Side-chain recognition between a nanobody and a DUF1905 protein

The target is a DUF1905 domain-containing protein from Actinomycetes: MPTFTAEIHRFPGPGGWHYVPVPPETADHFAPGMTRVAARIGATHWATSLLPKGDGTRFLALKAAVRKSEGLHEGDVVTVELEPGHRGG

The starting binder is a nanobody of 117 residues: EVQLVESGGGLVQPGGSLRLSCAASGGTLSTDVVGWFRQAPGKEREFVAAIILPIGITAYADSVKGRFTISADNSKNTAYLQMNSLKPEDTAVYYCAKIDPDSDYDWGQGTLVTVSS

The two are predicted to dock like this:
Amino acid sequence: MPTFTAEIHRFPGPGGWHYVPVPPETADHFAPGMTRVAARIGATHWATSLLPKGDGTRFLALKAAVRKSEGLHEGDVVTVELEPGHRGG
Amino acid sequence: EVQLVESGGGLVQPGGSLRLSCAASGGTLSTDVVGWFRQAPGKEREFVAAIILPIGITAYADSVKGRFTISADNSKNTAYLQMNSLKPEDTAVYYCAKIDPDSDYDWGQGTLVTVSS
Repeated sequence: MPTFTAEIHRFPGPGGWHYVPVPPETADHFAPGMTRVAARIGATHWATSLLPKGDGTRFLALKAAVRKSEGLHEGDVVTVELEPGHRGG
Repeated sequence: EVQLVESGGGLVQPGGSLRLSCAASGGTLSTDVVGWFRQAPGKEREFVAAIILPIGITAYADSVKGRFTISADNSKNTAYLQMNSLKPEDTAVYYCAKIDPDSDYDWGQGTLVTVSS
């Protein structure tokens, strides 16, 4: 199972998303473009998507619920475990 | 629950253009990601383009970059895929999807694009 460490960044603009960049060697385990994954940080598991950033790299959004569960803020370094996502249900 | 309806598919000659629409009801597009995917006969569904509306990012598969443009009109709750310089290998059923990153995708039913002489 791919695992990586990344710093939490924030996209510019009002209400900009928090995200972690996914290293290419980790991202290449998954179908290209936009694809479903299962993610874990600490004790929090959630379904999400690898999203294309437009520069050839991909990222994970860290929505408010995940950040609240793990006490995450911009600049924090986290270890993320990824697995293929299940189809809905 | 949001419902998505694709339209704009059809038969077109190589080098031609089509514009696909993805109209949403039962929810708004402006807070989410809209993606276009396609599936050719006998192949897996593949990513084509995405627009990440809250942050203004667009992204494209390498095979369509420079030829296809994704956009959205929030006042019409509709996303678009402008397809130019179409090639036979673009022949597929095109699906739009609305994605909250932390939810399952909401899929449209698809619209067929055929690029043939």

The site spans several target strands and neighbouring loops. On its nonpolar side, target F11, W17, M34, L51, P52 and F59 meet the binder's CDR loops and its framework residues F37 and F47. On its polar side, target R36, T48 and S49 form hydrogen bonds with CDR3, and R36 also pairs with binder D104. Numbering is sequential along each chain and follows no antibody scheme. All structures and changes in binding described here are computed predictions, not measurements. Each candidate is made from the best design so far, called the reference, and compared with it.

Consider G35A/Y105R, which is predicted to worsen binding. In the reference, binder G35 grazes target M34, while binder Y105 lies against target R36 and hydrogen-bonds to S49. The candidate cannot be placed reliably on the target, so its contacts are unknown. An arginine beside target R36 could be repelled, but the added methyl at position 35 may also matter.

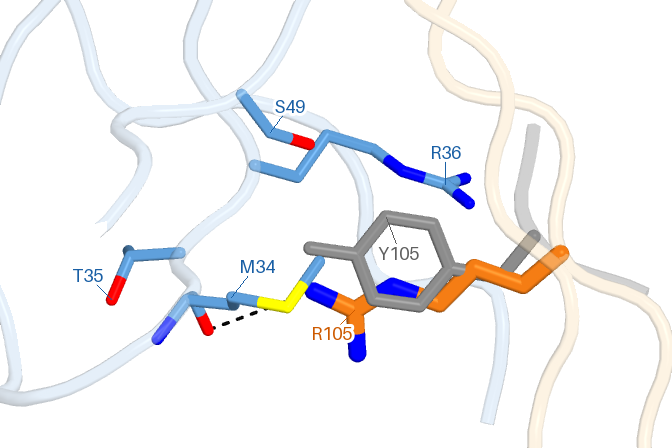
Y105R beside target M34, R36 and S49, with the old side chain in gray, the new one in orange and target residues in blue. The close-ups each come from a single predicted structure, whose polar contacts are dashed; some don't hold up in repeat predictions, and the text doesn't count them.

The binder is changed by I52T/A59L, and what follows in the model is severe impairment. Binder I52 ordinarily rests against target W17 and F59, and binder A59 against target P52. No dependable pose emerges. Threonine may be too small and polar for the aromatic patch, or leucine too large for the space beside the proline.

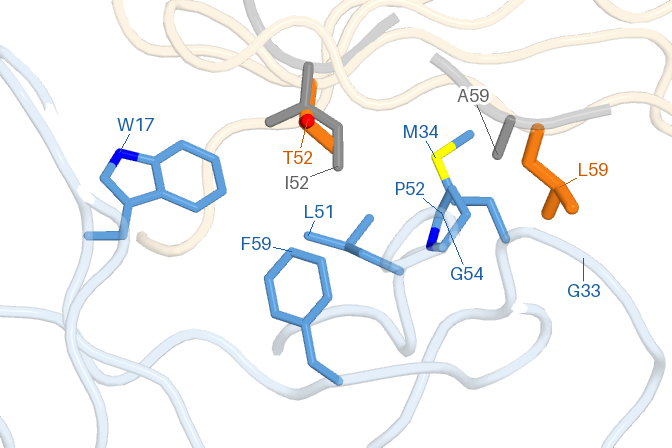
I52T/A59L with target W17, P52 and F59.

Checked by computation, G35Q looks like a major downgrade. The glycine only brushes target M34, yet replacing it is enough to leave the complex without a credible arrangement. The likely inference is that this CDR1 position has little room for a side chain, either at the interface or within the nanobody.

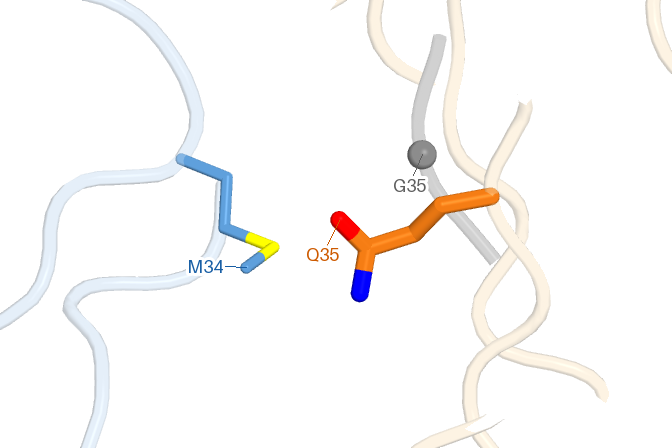
G35Q near target M34.

The I99V variant's predicted affinity rises above that of the reference. Valine keeps the isoleucine's contact with target M34 while being one carbon smaller, and binder V33 loses its contact with target W17. The smaller branched side chain may fit more comfortably, though the contacts do not explain the gain. I99V is carried forward.

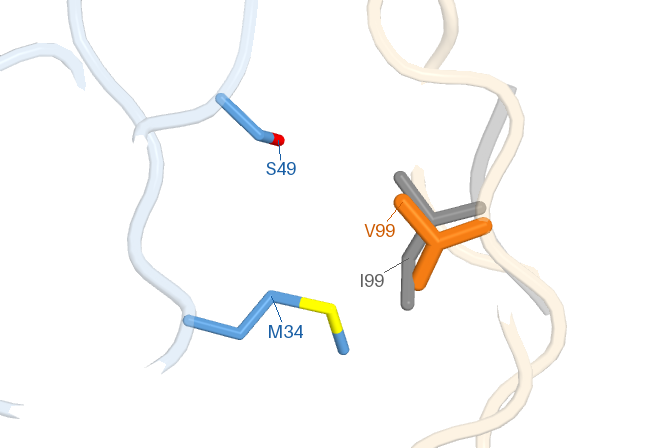
I99V with target M34 and S49.

Through A59M/V99N/P101G the binder is modified in CDR2 and CDR3, and its computed affinity falls steeply. In the reference, binder A59 meets target P52 and binder V99 meets target M34. Binder P101 touches target W17 and A61, and its backbone hydrogen-bonds to R36, T48 and S49. The candidate has no reliable pose. Glycine may loosen CDR3, but crowding at 59 or polarity at 99 could also be responsible.

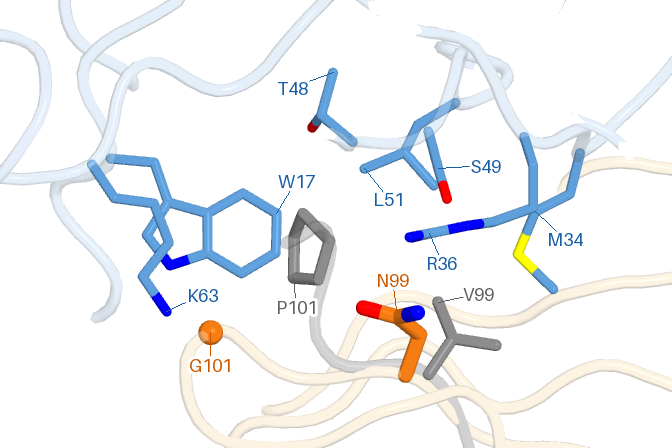
P101G and V99N, laid onto the earlier design's pose, with target W17, M34, R36, T48 and S49.

The prediction for I57W is a worse binder. Tryptophan contacts the same target residues as isoleucine, F11 and K53, while binder V33 trades target M34 for W17. In this pose the larger ring finds no new partner, and accommodating it may disturb packing elsewhere.

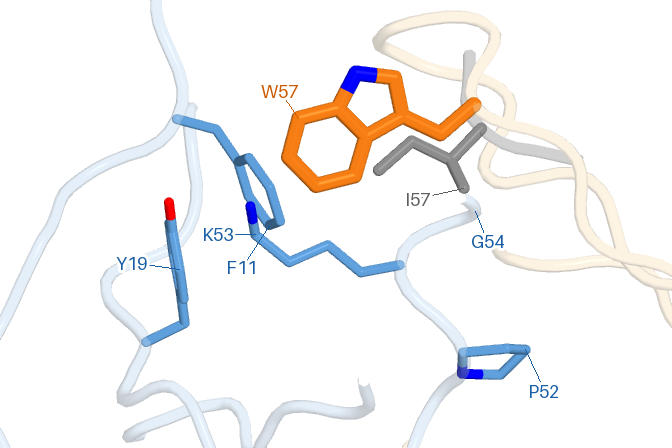
I57W with target F11, Y19 and K53.

Consider T58R/Y105Q, which tends to weaken binding in the model. Either residue at binder position 58 scarcely reaches target G54. Glutamine at 105 stays against target R36 but lacks the tyrosine's contact with M34 and hydrogen bond to S49. Binder P101 also loses its backbone bonds to target R36, T48 and S49. This suggests that the tyrosine helps seat CDR3, although its mutation is not tested alone.

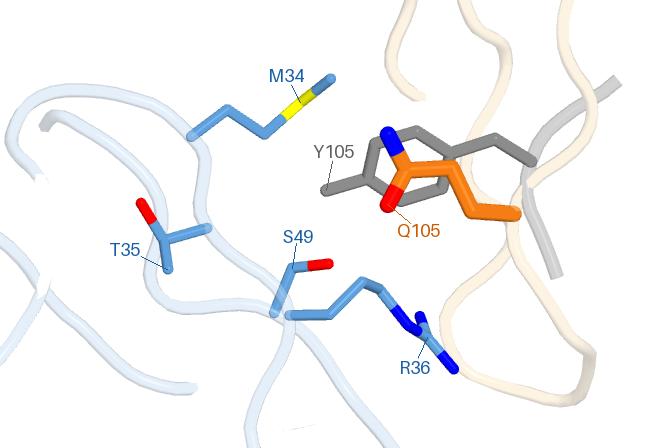
Y105Q with target M34, R36 and S49.

The binder is changed by I57W/P101A/S103D, and the predicted result is enhancement. The pose shifts, and binder W57 reaches target F59 as well as F11 and K53. Binder A101 keeps target W17 but gives up the proline's other contacts, including its backbone hydrogen bonds. Where binder S103 offered a backbone bond to target R36, aspartate forms a salt bridge and also lies against T48.

Elsewhere, target W17 exchanges binder I52 and P54 for V33 and a backbone hydrogen bond from T31, while target M34 exchanges binder V99 for A50. Since I57W alone is unfavourable, the CDR3 mutations appear either to outweigh its cost or to allow a pose that suits the ring. All three mutations enter the reference.

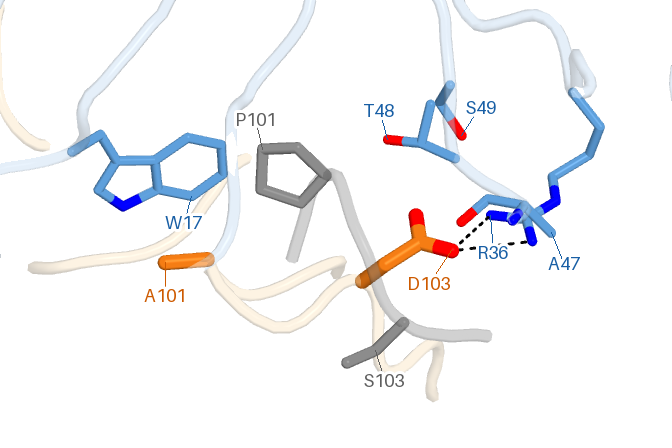
P101A and S103D with target W17, R36 and T48, the old binder laid onto the new pose.

On computational inspection, G35R/I52L/D100E looks like a severe downgrade. Binder I52 now sits against target F11 and F59 in the reference, while binder G35 and D100 skim target M34 and W17, respectively. The candidate yields no trustworthy pose. Crowding by arginine would agree with the G35Q result, though the other mutations may contribute.

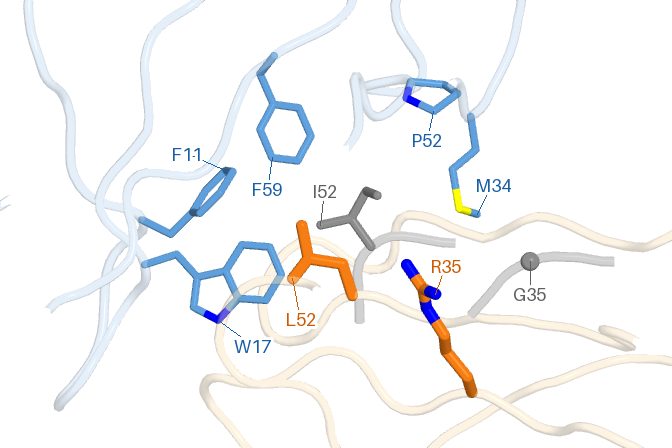
I52L and G35R with target F11, M34 and F59.

The T31D/P54L variant's expected affinity sinks far below that of the reference. The hydrogen bond from binder position 31 to target W17 survives, as a backbone bond can. Leucine at 54, however, only skirts target F11 and the nearby loop, where proline sat against the ring. Binder A50 loses target P52, and binder W57 loses target F59. Proline may help shape CDR2 for this surface, although a cost from the new charge cannot be excluded.

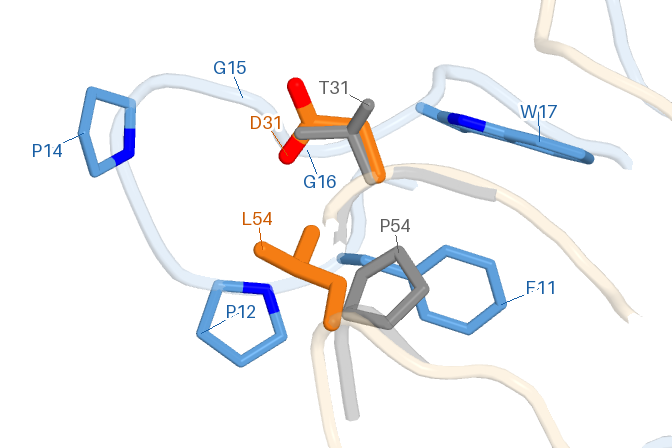
T31D/P54L with target F11, P12, G15, G16 and W17.

With V33G/A101L, the binder's modelled affinity falls sharply. Glycine gives up the valine's contacts with target W17, M34 and L51, while leucine at 101 keeps target W17 and adds A61. Binder I52 and V99 gain contacts, but the T31 hydrogen bond, the P54 contact with target F11 and the D103 salt bridge disappear. The new packing apparently cannot make up for a hollow in the nonpolar patch and the lost polar links.

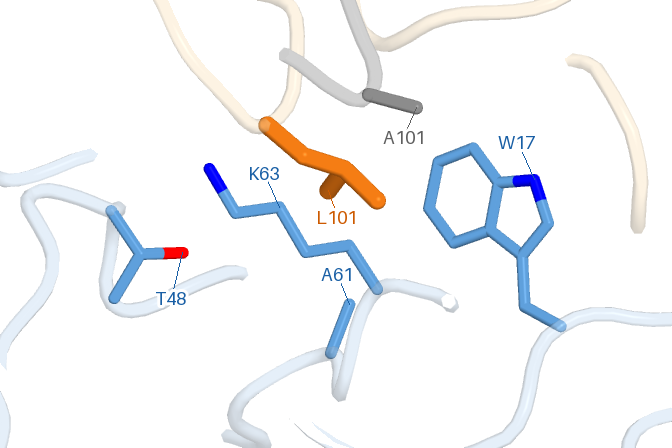
A101L with target W17, T48 and A61, the old binder laid onto the new pose.

For V34W, the forecast is a poorer binder. Valine makes no steady target contact here, and tryptophan only grazes target M34. Binder T31 and W57 gain contacts with target W17 and G54, respectively, but binder I52 and P54 both leave target F11. The bulk probably acts indirectly, by displacing neighbouring parts of the nanobody.

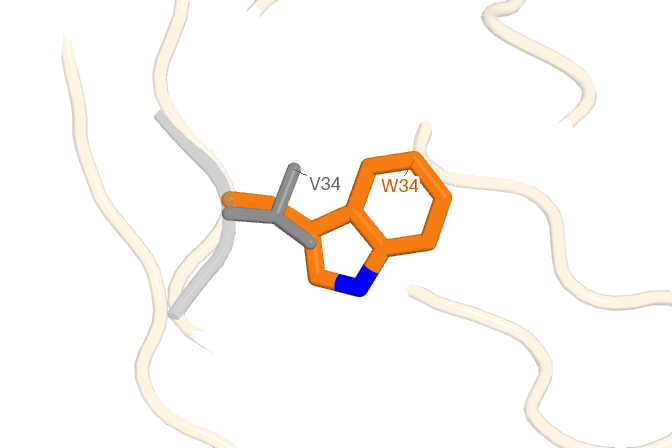
V34W, with no target residue close enough to be drawn.

Consider G35S/I55S/D100N, which is expected to worsen binding greatly. Serine at 35 makes fuller contact with target M34, but binder V33 and A50 lose that methionine, and A50 also loses target P52. Serine at 55 keeps target F11 but not P12, and position 100 remains marginal to target W17. A side chain at 35 may again be obstructing better packing, though the three effects cannot be separated.

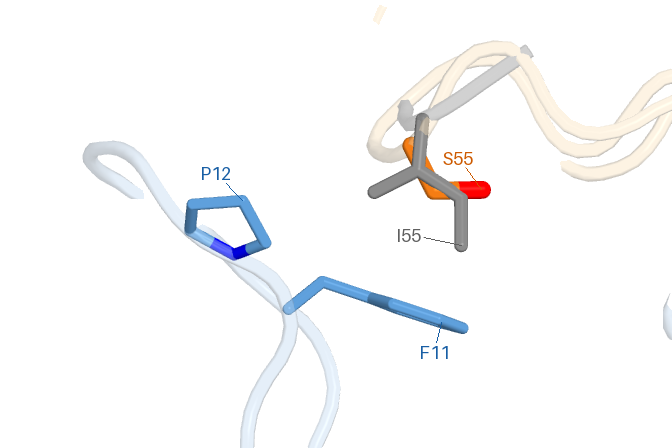
I55S with target F11 and P12.

The binder is changed by T58V/D104N, and stronger predicted binding follows. Valine at 58 lightly touches target K53 as well as G54. Binder D104, paired with target R36 at the start, has no steady partner in the present reference, and neither does asparagine. The contact gained elsewhere brings binder R45 near the like-charged target R87, so the contacts do not account for the improvement. Both mutations are kept.

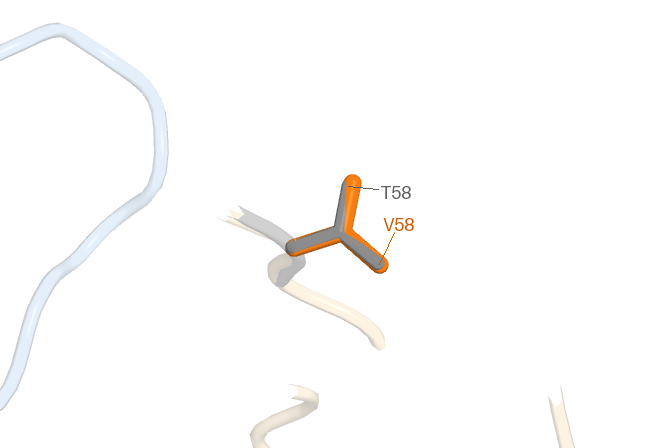
T58V, with no target residue near enough to be shown.

Checked in the model, T31Y/Y105R looks like a downgrade. Tyrosine at 31 retains the backbone bond to target W17 and adds contacts with P14 and G15. Arginine at 105 loses target M34 and the bond to S49, and sets a positive charge against R36. These costs plausibly outweigh both the new packing and the separation of binder R45 from target R87.

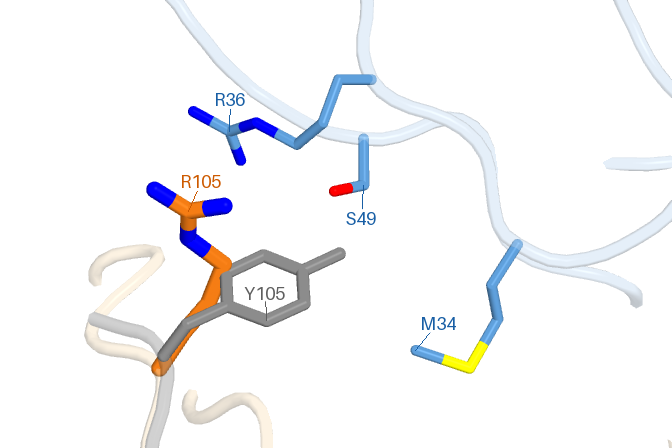
Y105R with target M34, R36 and S49.

The I52F/P54R/D103A variant's computed affinity drops below that of the reference. Phenylalanine at 52 adds target W17 to F11 and F59, while arginine at 54 trades target F11 for a hydrogen bond to the P14 backbone. Alanine at 103 keeps target T48 but holds R36 through a backbone bond instead of a salt bridge. CDR3 gains packing elsewhere, and binder V33 loses target L51. The added contacts seem worth less than those surrendered.

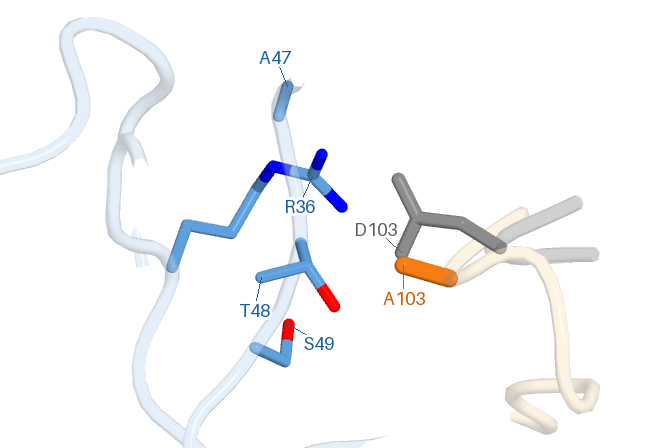
D103A with target R36 and T48.

When the binder is modified by L53I/I55V, its predicted affinity holds about steady. Neither residue at 53 has a lasting target contact, and valine at 55 meets target F11 as isoleucine does. Binder R45 moves away from target R87. These conservative exchanges appear to preserve the packing that matters, and the reference is unchanged.

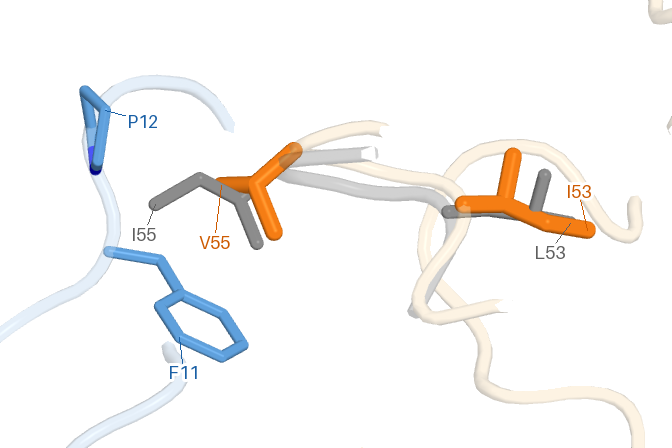
L53I/I55V with target F11 and P12.

The model rates A101P/D103G a much worse binder. Proline touches target W17 as alanine does, without recovering its earlier backbone bonds. Glycine at 103 loses the salt bridge to target R36 and the contact with T48, and binder W57 leaves target F59. Binder D102 and Y105 gain packing against target K63 and S49, respectively. The result suggests that A101 and D103 together support the arrangement that suits W57.

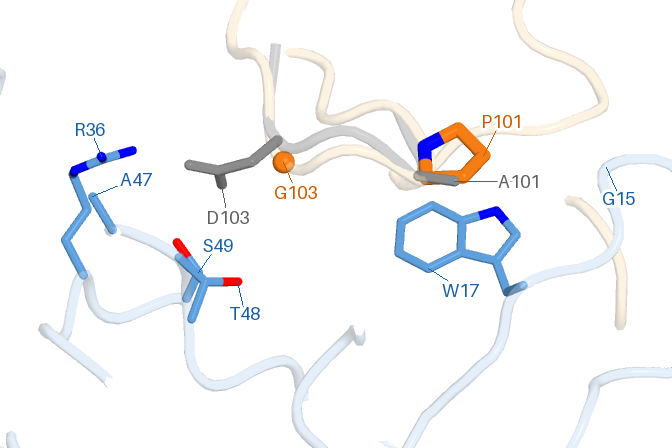
A101P/D103G with target W17, R36 and T48.

The best design overall carries I57W/T58V/I99V/P101A/S103D/D104N, has a confidently modelled interface and is predicted to bind far better than the start: EVQLVESGGGLVQPGGSLRLSCAASGGTLSTDVVGWFRQAPGKEREFVAAIILPIGWVAYADSVKGRFTISADNSKNTAYLQMNSLKPEDTAVYYCAKVDADDNYDWGQGTLVTVSS

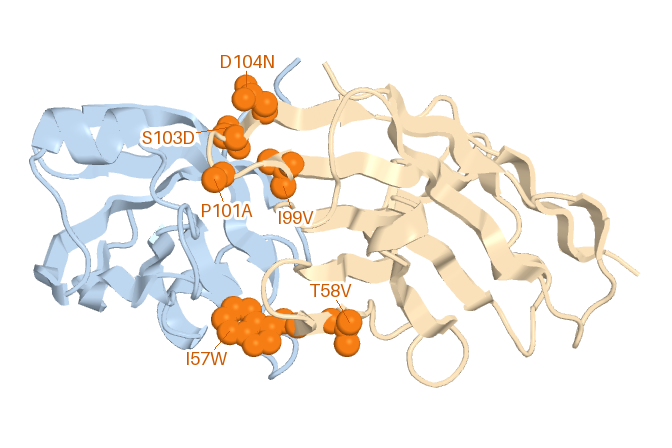
The final complex, with the target in pale blue, the binder in pale orange and the side chains that differ from the start as orange spheres.

Against this target, the predictions favour a closely fitted nonpolar surface with a polar edge. Binder V33, F37, F47 and A50 gather around target M34, while binder I52, P54, I55 and W57 cover target F11. Valine appears adequate at 55, and tryptophan at 57 is favoured only in company with A101 and D103. Target W17 takes the compact binder residues V33 and A101 and a backbone bond from T31. Target R36 is best served by an aspartate at binder position 103 and a tyrosine at 105, which also hydrogen-bonds to target S49. Valine is preferred to isoleucine at binder position 99, and V58 with N104 is favoured as a pair, for reasons the contacts leave open.

The clearest things to avoid, each seen with a single mutation, are glutamine in place of binder G35 and tryptophan in place of V34; every other replacement of G35 also belongs to a weaker candidate. With less certainty, because the mutations come in groups, the predictions disfavour stripping the side chain from binder V33, replacing I52 or P54, removing the charge at 103, and exchanging Y105 for glutamine or for an arginine that faces target R36.